The binder, an antibody Fv, covers a patch where a helix lies beside β-strands and neighbouring loops on a DUF503 domain-containing protein from Myxococcota. Every structure and outcome here is a computed prediction, untested by experiment.

Target: MHVGICRFTLLISQSHSLKEKRRVLRRVRDKAKALGVTIAEVGAQDTWQRAELAFAVVAGERDRVDTLVAGVVRHCAGLDGAQLVTARREVLAFGDDWYASAADITAAWDDKAAGEGGDLSWVPSAWLSEEEP

Starting design: VH: DVQLQESGPSLVKPSQTLSLTCSVTGDSITNNYWSWIRKFPGNRLEYMGYVEGRGITNYNPSLKSRISITRDTSKNQYYLDLNSVTTEDTATYYCANVGLDYWGQGTLVTVSA VL: DIVLTQSPATLSVTPGNSVSLSCRASQSLAGLLHWYQQKSHESPRLLIKYTSDRLSGIPSRFSGSGSGTDFTLSINSVETEDFGMYFCQQQLDLPLTFGGGTKLEIK

Predicted structure:
């Protein structure tokens, strides 16, 4: 079993308000949902020119996880009004003796990533999304 | 109709700092991420890094101890400083947006004694 | 770093014939792969983004395909203006990286 975690940044060109940003993000979320993932805004919530987004995917093989992650990023970044700036991803492998529980995943959720690569500590805190203005 | 234009010296001596300017017209530099790319004589392209509108940077790890990318929002310009150059830094230098769909014309910088 | 390997390094072709240029990635890109043309003394020109999305103004004889780690740029009926360097570039992970290029030259 493999889990892919991705954080990516979209430039929202020509946005002049948080309302315009939310309109673009609604289309991004709808595209991600159609691909079977829930996207969370994990940074830049008070900035209307860019969005920092995150999601996770699960599959049996690493190659399938890599394909799903990049596919979500491609389709979300291809929407009018959005341009991909950067992406970061990590793929974690779990064996047949998988021992991760809901408690283990919840504990990793409460820890934030310090940088790129390596562990689940970078899991975005914005998955506990704050109310928009 | 974004346009980018590189400027700076075409000849730099070894151990000096290579300094280039990119002038941006048709957009505010605060509205995008701005990159430097170079092409070596053997046609190898290298992504050097970017600066975004708030001044936050990301550099290619191969250059991180020598590179600085800065910007001046009042002039709508951003800059490349590459320290301690050698002849291996001889290349054509390009400015571009982060999506790499708008490029400057490029400027050849030769590092020679 | 994601490594992109382009082949062949040089491709000699008579105008009117068709060619295919290969780009292979060290890991899956899922279509976050772009193609550039660079003629002598010019800056790179984006031809195709996201594997197959041809930019406005690019002739229809250019097409892109592929998935995962294997990508192809095809030029149907090469014209004399098409000769030059072709690069693939990935936008999945930092630092952004380019392939080593394929030189398309007249035979």
């Amino acid at each position: 079993m493999h889990v892919g975690i991705c954080r990516f940044t979209l430039l929202i060109s020509q946005s002049h308000s948080l309302k315009e940003k939310r309109r673009v993000l609604r289309r991004v979320r709808d595209k991600a949902k159609a691909l079977g993932v829930t996207i969370a805004e994990v940074g830049a919530q008070d900035t209307w020119q860019r969005a920092e987004l995150a999601f996770a995917v699960v599959a049996g093989e690493r190659d399938r996880v890599d394909t799903l992650v990049a596919g979500v990023v491609r389709h979300c970044a291809g929407l009018d009004g959005a341009q991909l700036v950067t992406a970061r991803r990590e793929v974690l492998a779990f064996g047949d003796d998988w021992y991760a529980s809901a408690a283990d995943i919840t504990a990793a959720w409460d820890d934030k990533a310090a940088g790129e690569g390596g562990d689940l500590s970078w899991v975005p805190s914005a998955w506990l999304s704050e109310e928009e203005p | 109709d974004v346009q980018l234009q590189e400027s700076g010296p075409s000849l730099v001596k070894p151990s000096q700092t290579l300094s280039l300017t990119c002038s941006v017209t048709g957009d505010s530099i605060t509205n995008n991420y701005w990159s430097w790319i170079r092409k070596f004589p053997g046609n190898r392209l290298e992504y050097m890094g970017y600066v975004e509108g708030r001044g936050i940077t990301n550099y290619n790890p191969s250059l991180k101890s020598r590179i600085s990318i800065t910007r001046d929002t009042s002039k709508n310009q951003y800059y490349l400083d590459l320290n301690s150059v050698t002849t291996e830094d001889t290349a054509t230098y390009y400015c571009a947006n982060v999506g790499l769909d708008y490029w400057g014309q490029g400027t050849l910088v030769t590092v020679s004694a | 770093d994601i490594v992109l390997t382009q082949s062949p390094a040089t491709l000699s072709v008579t105008p009117g014939n068709s060619v295919s240029l290969s780009c292979r990635a060290s890991q899956s890109l899922a279509g976050l792969l772009h193609w550039y043309q660079q003629k002598s003394h010019e800056s790179p020109r984006l031809l195709i983004k996201y594997t197959s999305d041809r930019l406005s103004g690019i002739p229809s004889r250019f097409s892109g395909s592929g998935s995962g780690t294997d990508f192809t740029l095809s030029i149907n009926s090469v014209e004399t203006e098409d000769f030059g360097m072709y690069f693939c570039q990935q936008q999945l992970d930092l630092p952004l990286t380019f392939g080593g290029g394929t030189k398309l030259e007249i035979k």

Numbering runs sequentially along each chain. Binder residues are marked heavy-chain or light-chain, and unmarked residues are the target's. Each design is built from and compared with the best so far, called the working design.

Is the interaction likely to be reinforced by heavy-chain G99Q with light-chain Y50N?

Result: No, likely undermined. Light-chain Tyr50, in CDR-L2, lies against Arg74 on the target's helix and makes a backbone hydrogen bond with it, while heavy-chain Gly99 grazes Gln83. The mutant cannot be placed reliably, so losing the aromatic ring is only a possible cause.

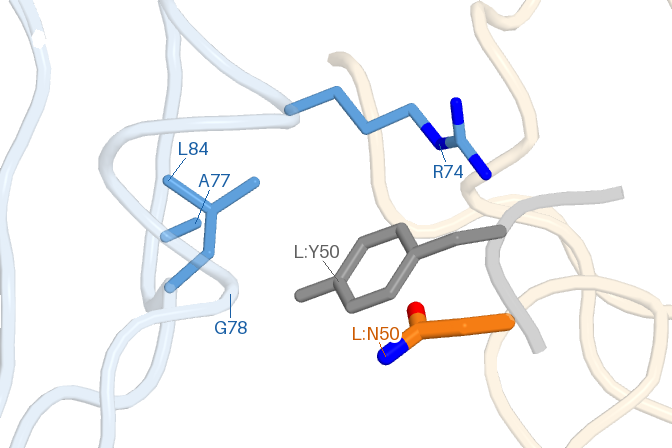
Light-chain Y50N near Arg74 and Leu84, with the old side chain gray, the new one orange and target residues blue. These views use one predicted model apiece and draw its polar contacts as dashes; only those that persist from model to model count as bonds in the text.

Would light-chain A30H/Y50D be predicted to disrupt binding?

Result: Yes, severely. Light-chain Ala30 rests against Ala70, where histidine may not fit, and the ring beside Arg74 is removed again. Without a dependable pose, neither explanation can be confirmed.

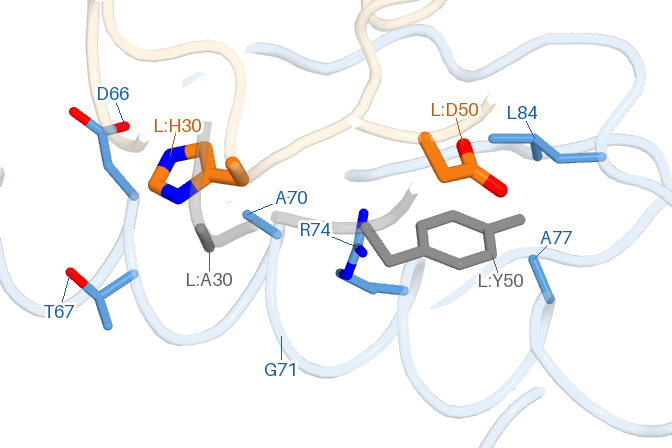
Light-chain A30H/Y50D near Asp66, Ala70 and Arg74.

In short, what is the expected effect of heavy-chain D101I with light-chain D53L?

Result: It is expected to diminish binding greatly. The aspartates only brush Gln83 and Arg74, respectively, and the mutant's placement is uncertain. Such faint contacts do not explain the loss.

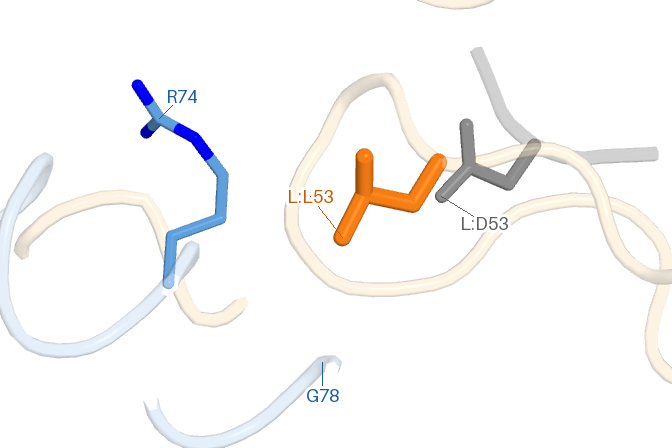
Light-chain D53L near Arg74 and Gly78.

Do the light-chain mutations L32I/L94P improve predicted binding, or are they a liability?

Result: They improve it, and this becomes the working design. Light-chain Leu32 meets Val73, Arg74 and Leu84, whereas isoleucine keeps just Val73. Proline at light-chain 94 loosens contact with Thr86. Both are relatively rigid and might steady their loops, but the contacts do not explain the gain.

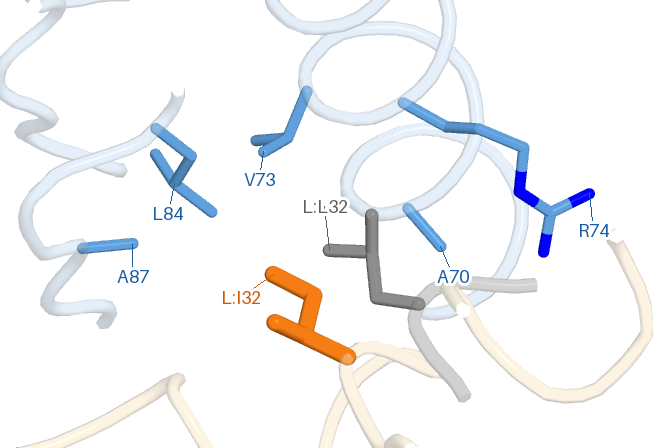
Light-chain L32I near Val73, Arg74 and Leu84.

Would heavy-chain I56L with light-chain S28G/G31E be expected to raise or lower binding?

Result: Neither, so the working design stands. Light-chain Glu31 gains a salt bridge to Arg74, but light-chain Gly28 lacks the hydroxyl that bonded to Asp66. Heavy-chain Leu56 loses a marginal contact with Arg50. Gains and losses may cancel.

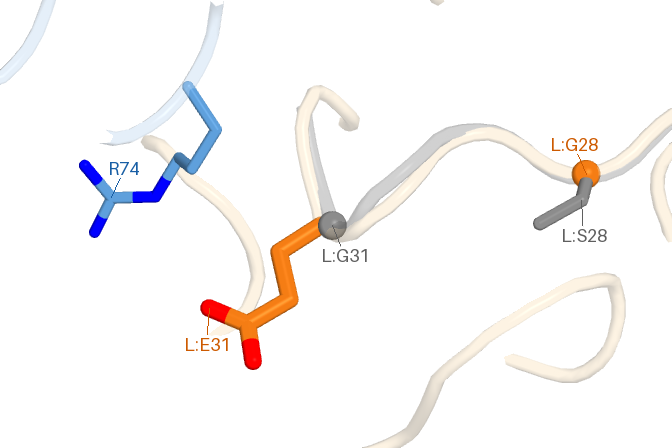
Light-chain S28G/G31E with Arg74, the old binder laid onto the new pose.

Is the interaction likely to be reinforced by light-chain D53S/L92R?

Result: No, likely left as is, and the mutations are dropped. Light-chain Ser53 gives up a salt bridge to Arg74. Light-chain Arg92 loses a backbone bond to Arg88 and brings positive charge near Arg89. New contacts with Ala70 and Arg74, including those from light-chain Ile32, may compensate.

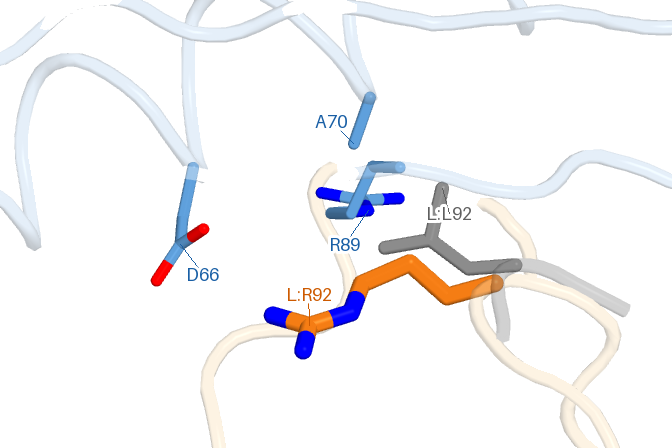
Light-chain L92R near Asp66, Ala70 and Arg89, the old binder laid onto the new pose.

Would heavy-chain Y33G/R54E/G99S be predicted to disrupt binding?

Result: No, predicted binding is enhanced, and this becomes the working design. In CDR-H2, heavy-chain Arg54 sits near the similarly charged Arg50. Glutamate removes that repulsion and hydrogen-bonds to the backbone of Trp48 and Gln49. Heavy-chain Ser99 bonds to Gln83. Heavy-chain Gly33 surrenders the tyrosine's packing against Leu11 and Val85, while heavy-chain Asn31 shifts to Gln14 and His16. No single mutation can claim the gain.

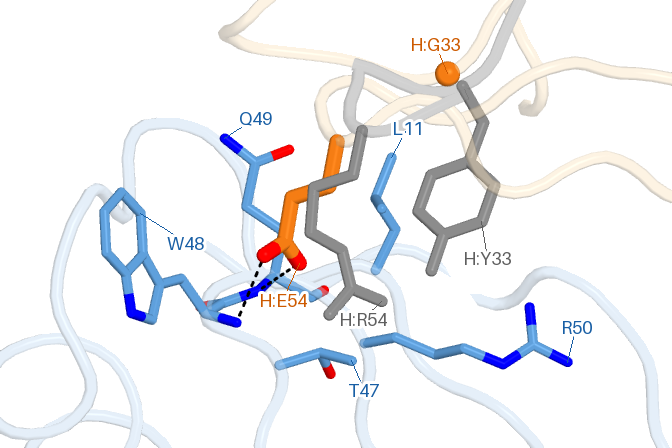
Heavy-chain Y33G/R54E near Leu11, Trp48, Gln49 and Arg50, the old binder laid onto the new pose.

Briefly, what is the expected effect of heavy-chain D27R with light-chain D93L?

Result: It is expected to diminish binding. Light-chain Asp93, in CDR-L3, forms a salt bridge with Arg88, which leucine can touch but cannot neutralize. That is a plausible cause, although heavy-chain 27 also changes, trading a glancing contact with Gln14 for one with Gln83.

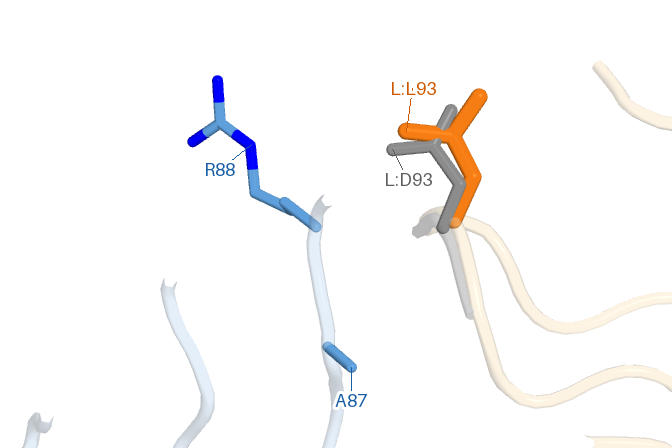
Light-chain D93L beside Ala87 and Arg88.

Does heavy-chain D27Y with light-chain A30R improve predicted binding, or is it a liability?

Result: It is a serious liability, and no trustworthy pose emerges. Heavy-chain Asp27 only skims Gln14. Light-chain Ala30 lies near Asp66, Val69, Ala70 and Arg89, where arginine, like histidine earlier, may be too bulky.

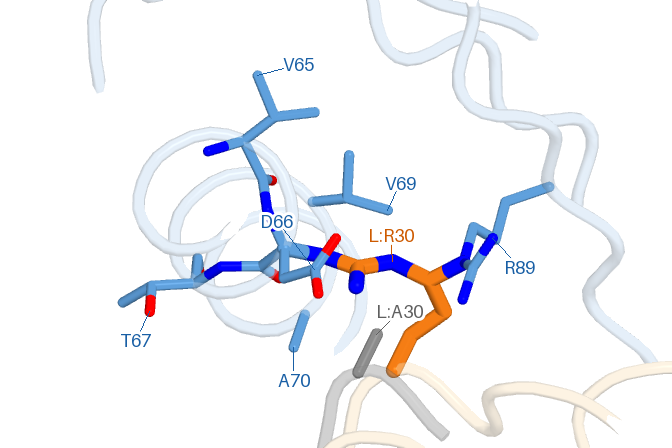
Light-chain A30R near Asp66, Val69, Ala70 and Arg89.

Would heavy-chain N31P with light-chain I32L/L92P/P94G be expected to raise or lower binding?

Result: Lower it sharply, most likely. Heavy-chain Pro31 loses the hydrogen bonds to Gln14 and His16, and light-chain Pro92 loses the backbone bond to Arg88. Proline has no backbone NH to donate, which may matter here. Light-chain Gly94 lets go of Thr86, while light-chain Leu32 retains Val73.

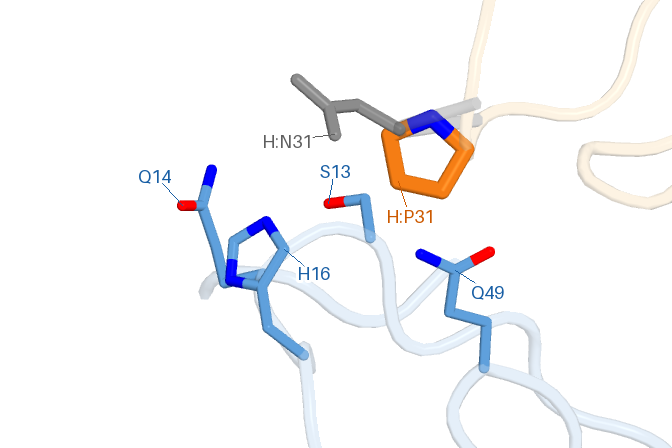
Heavy-chain N31P near Ser13, Gln14, His16 and Gln49.

Is the interaction likely to be reinforced by heavy-chain G53N/E54Y with light-chain S28K?

Result: No, likely undermined. Heavy-chain Asn53 gains a hydrogen bond to Gln49, but heavy-chain Tyr54 loses the glutamate's bonds to the Trp48 and Gln49 backbone. Light-chain Lys28 trades side-chain bonds to Asp66 and Arg89 for a salt bridge to Asp63. The new bonds apparently fail to repay the losses.

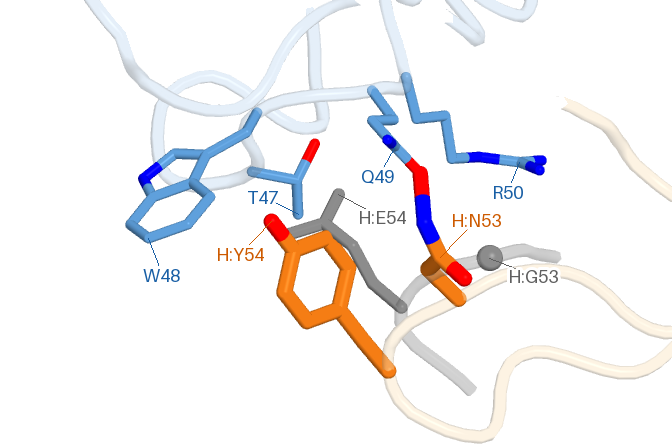
Heavy-chain G53N/E54Y near Thr47, Trp48, Gln49 and Arg50.

Would heavy-chain E52W/E54Y be predicted to disrupt binding?

Result: Yes, it weakens in the model. Heavy-chain Trp52 adds contact with Val85 but forfeits the salt bridge to Arg50, and heavy-chain Tyr54 again lacks the bonds to the target's backbone. Aromatic bulk seems a poor substitute for these polar contacts.

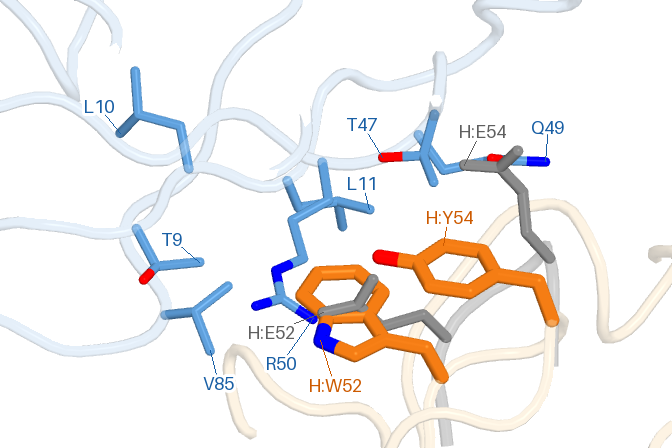
Heavy-chain E52W/E54Y near Leu11, Thr47, Arg50 and Val85.

What is the expected effect of heavy-chain N31S with light-chain P94L?

Result: It is expected to enhance binding, and this becomes the working design. Heavy-chain Ser31 keeps the backbone bond to Gln14 and the bond to His16, which proline lost. The restored light-chain Leu94 still meets Thr86, and neighbouring light-chain Asp93 now rests against Arg88. These small shifts do not clearly explain the gain.

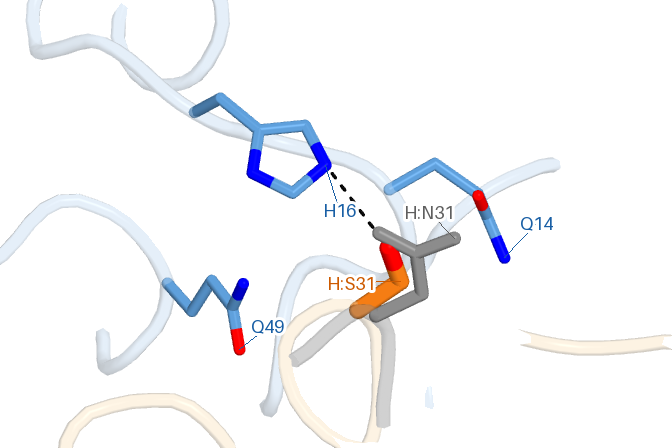
Heavy-chain N31S near Gln14, His16 and Gln49.

Does heavy-chain E54D with light-chain Q91N improve predicted binding, or is it a liability?

Result: It is a liability. Each side chain keeps its chemistry but shortens by one carbon. Heavy-chain Asp54 no longer bonds to the Trp48 and Gln49 backbone, and light-chain Asn91 loses the bond to Leu84's backbone while keeping that to Val85. Reach appears to matter at one or both positions.

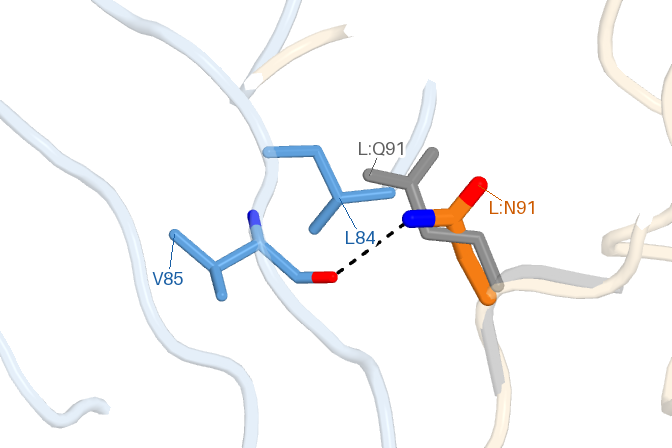
Light-chain Q91N beside Leu84 and Val85.

Would heavy-chain I29T/G53N/I56R with light-chain L92Q be expected to raise or lower binding?

Result: Raise it, most likely, and this becomes the working design. CDR-H1 rearranges, with heavy-chain Thr29 newly making a backbone hydrogen bond with Ser13 and touching Gln14, and heavy-chain Ser31 bonding to Gln83. This may outweigh the weaker hold of light-chain Gln92, which loses backbone bonds to Ala87 and Arg88. Heavy-chain Arg56 leans on Arg50 despite their like charges, and heavy-chain Asn53 makes no lasting contact.

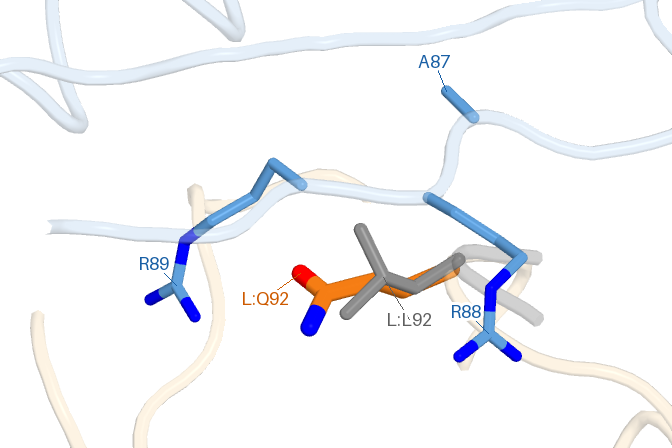
Light-chain L92Q near Ala87, Arg88 and Arg89.

Is the interaction likely to be reinforced by heavy-chain R56K/S99L with light-chain L94I?

Result: No, likely badly undermined. Heavy-chain Lys56 and light-chain Ile94 keep their predecessors' contacts with Arg50 and Thr86. Heavy-chain Leu99, in CDR-H3, presses on Gln83, while CDR-H1 loses its new links to Ser13, Gln14 and Gln83. Crowding by leucine could be responsible, though it is not tested alone.

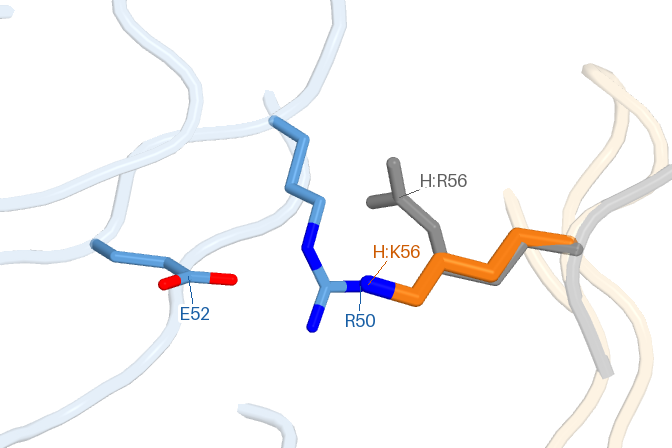
Heavy-chain R56K near the target's Arg50 and Glu52.

Would heavy-chain T30S/D101S with light-chain L33F be predicted to disrupt binding?

Result: No, predicted binding looks undisturbed, and the working design stands. Heavy-chain 30 only grazes Ser13 and Gln83 with either side chain, and the other positions stay clear of the target, which probably explains the tolerance.

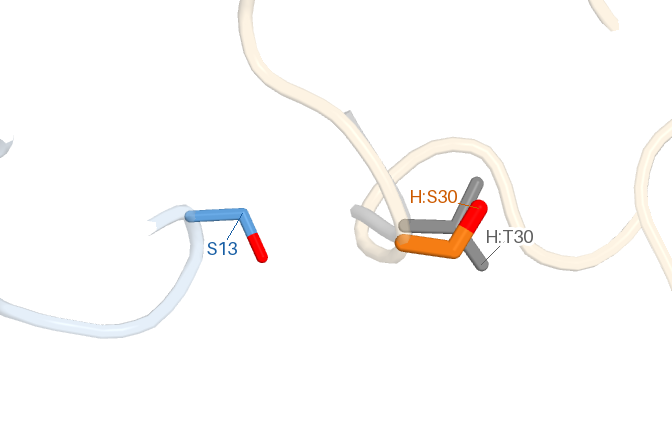
Heavy-chain T30S beside Ser13.

The best design overall carries heavy-chain I29T/N31S/Y33G/G53N/R54E/I56R/G99S and light-chain L32I/L92Q. It is predicted to bind far better than the start, with a confidently modelled interface.

Final design: VH: DVQLQESGPSLVKPSQTLSLTCSVTGDSTTSNGWSWIRKFPGNRLEYMGYVENEGRTNYNPSLKSRISITRDTSKNQYYLDLNSVTTEDTATYYCANVSLDYWGQGTLVTVSA VL: DIVLTQSPATLSVTPGNSVSLSCRASQSLAGILHWYQQKSHESPRLLIKYTSDRLSGIPSRFSGSGSGTDFTLSINSVETEDFGMYFCQQQQDLPLTFGGGTKLEIK

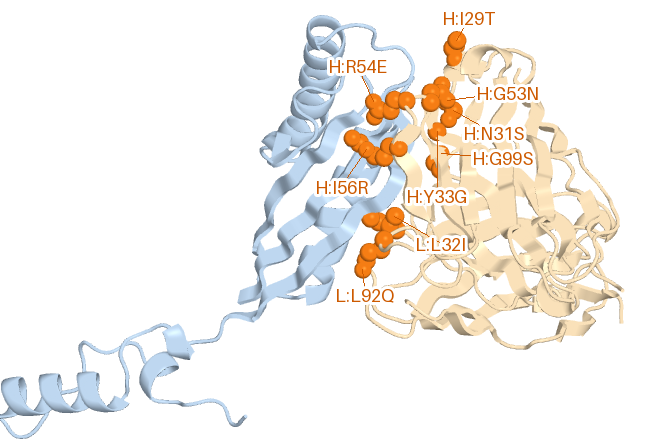
The final complex, with the target pale blue, the binder pale orange and side chains that differ from the start as orange spheres.

What does this target want from a binder? Since the mutations come in groups, the lessons are inferences. The predictions favor nonpolar contacts from heavy-chain Val98 to Leu11 and Val85, light-chain Ile32 to Val73, light-chain Leu94 to Thr86, and the light-chain Tyr50 ring to Arg74 and Leu84. They favor acids facing arginines, especially heavy-chain Glu52 at Arg50 and light-chain Asp93 at Arg88, while the bridge from light-chain Asp53 to Arg74 seems dispensable.

They also favor small polar residues at heavy-chain 29 and 31, and glutamine long enough to reach the Leu84 backbone at light-chain 91. Glutamate is preferred at heavy-chain 54, although its bonds are not evident in the final interface. The predictions argue against bulk at light-chain 30 and heavy-chain 99, prolines at heavy-chain 31 and light-chain 92, and aromatics in place of the CDR-H2 glutamates.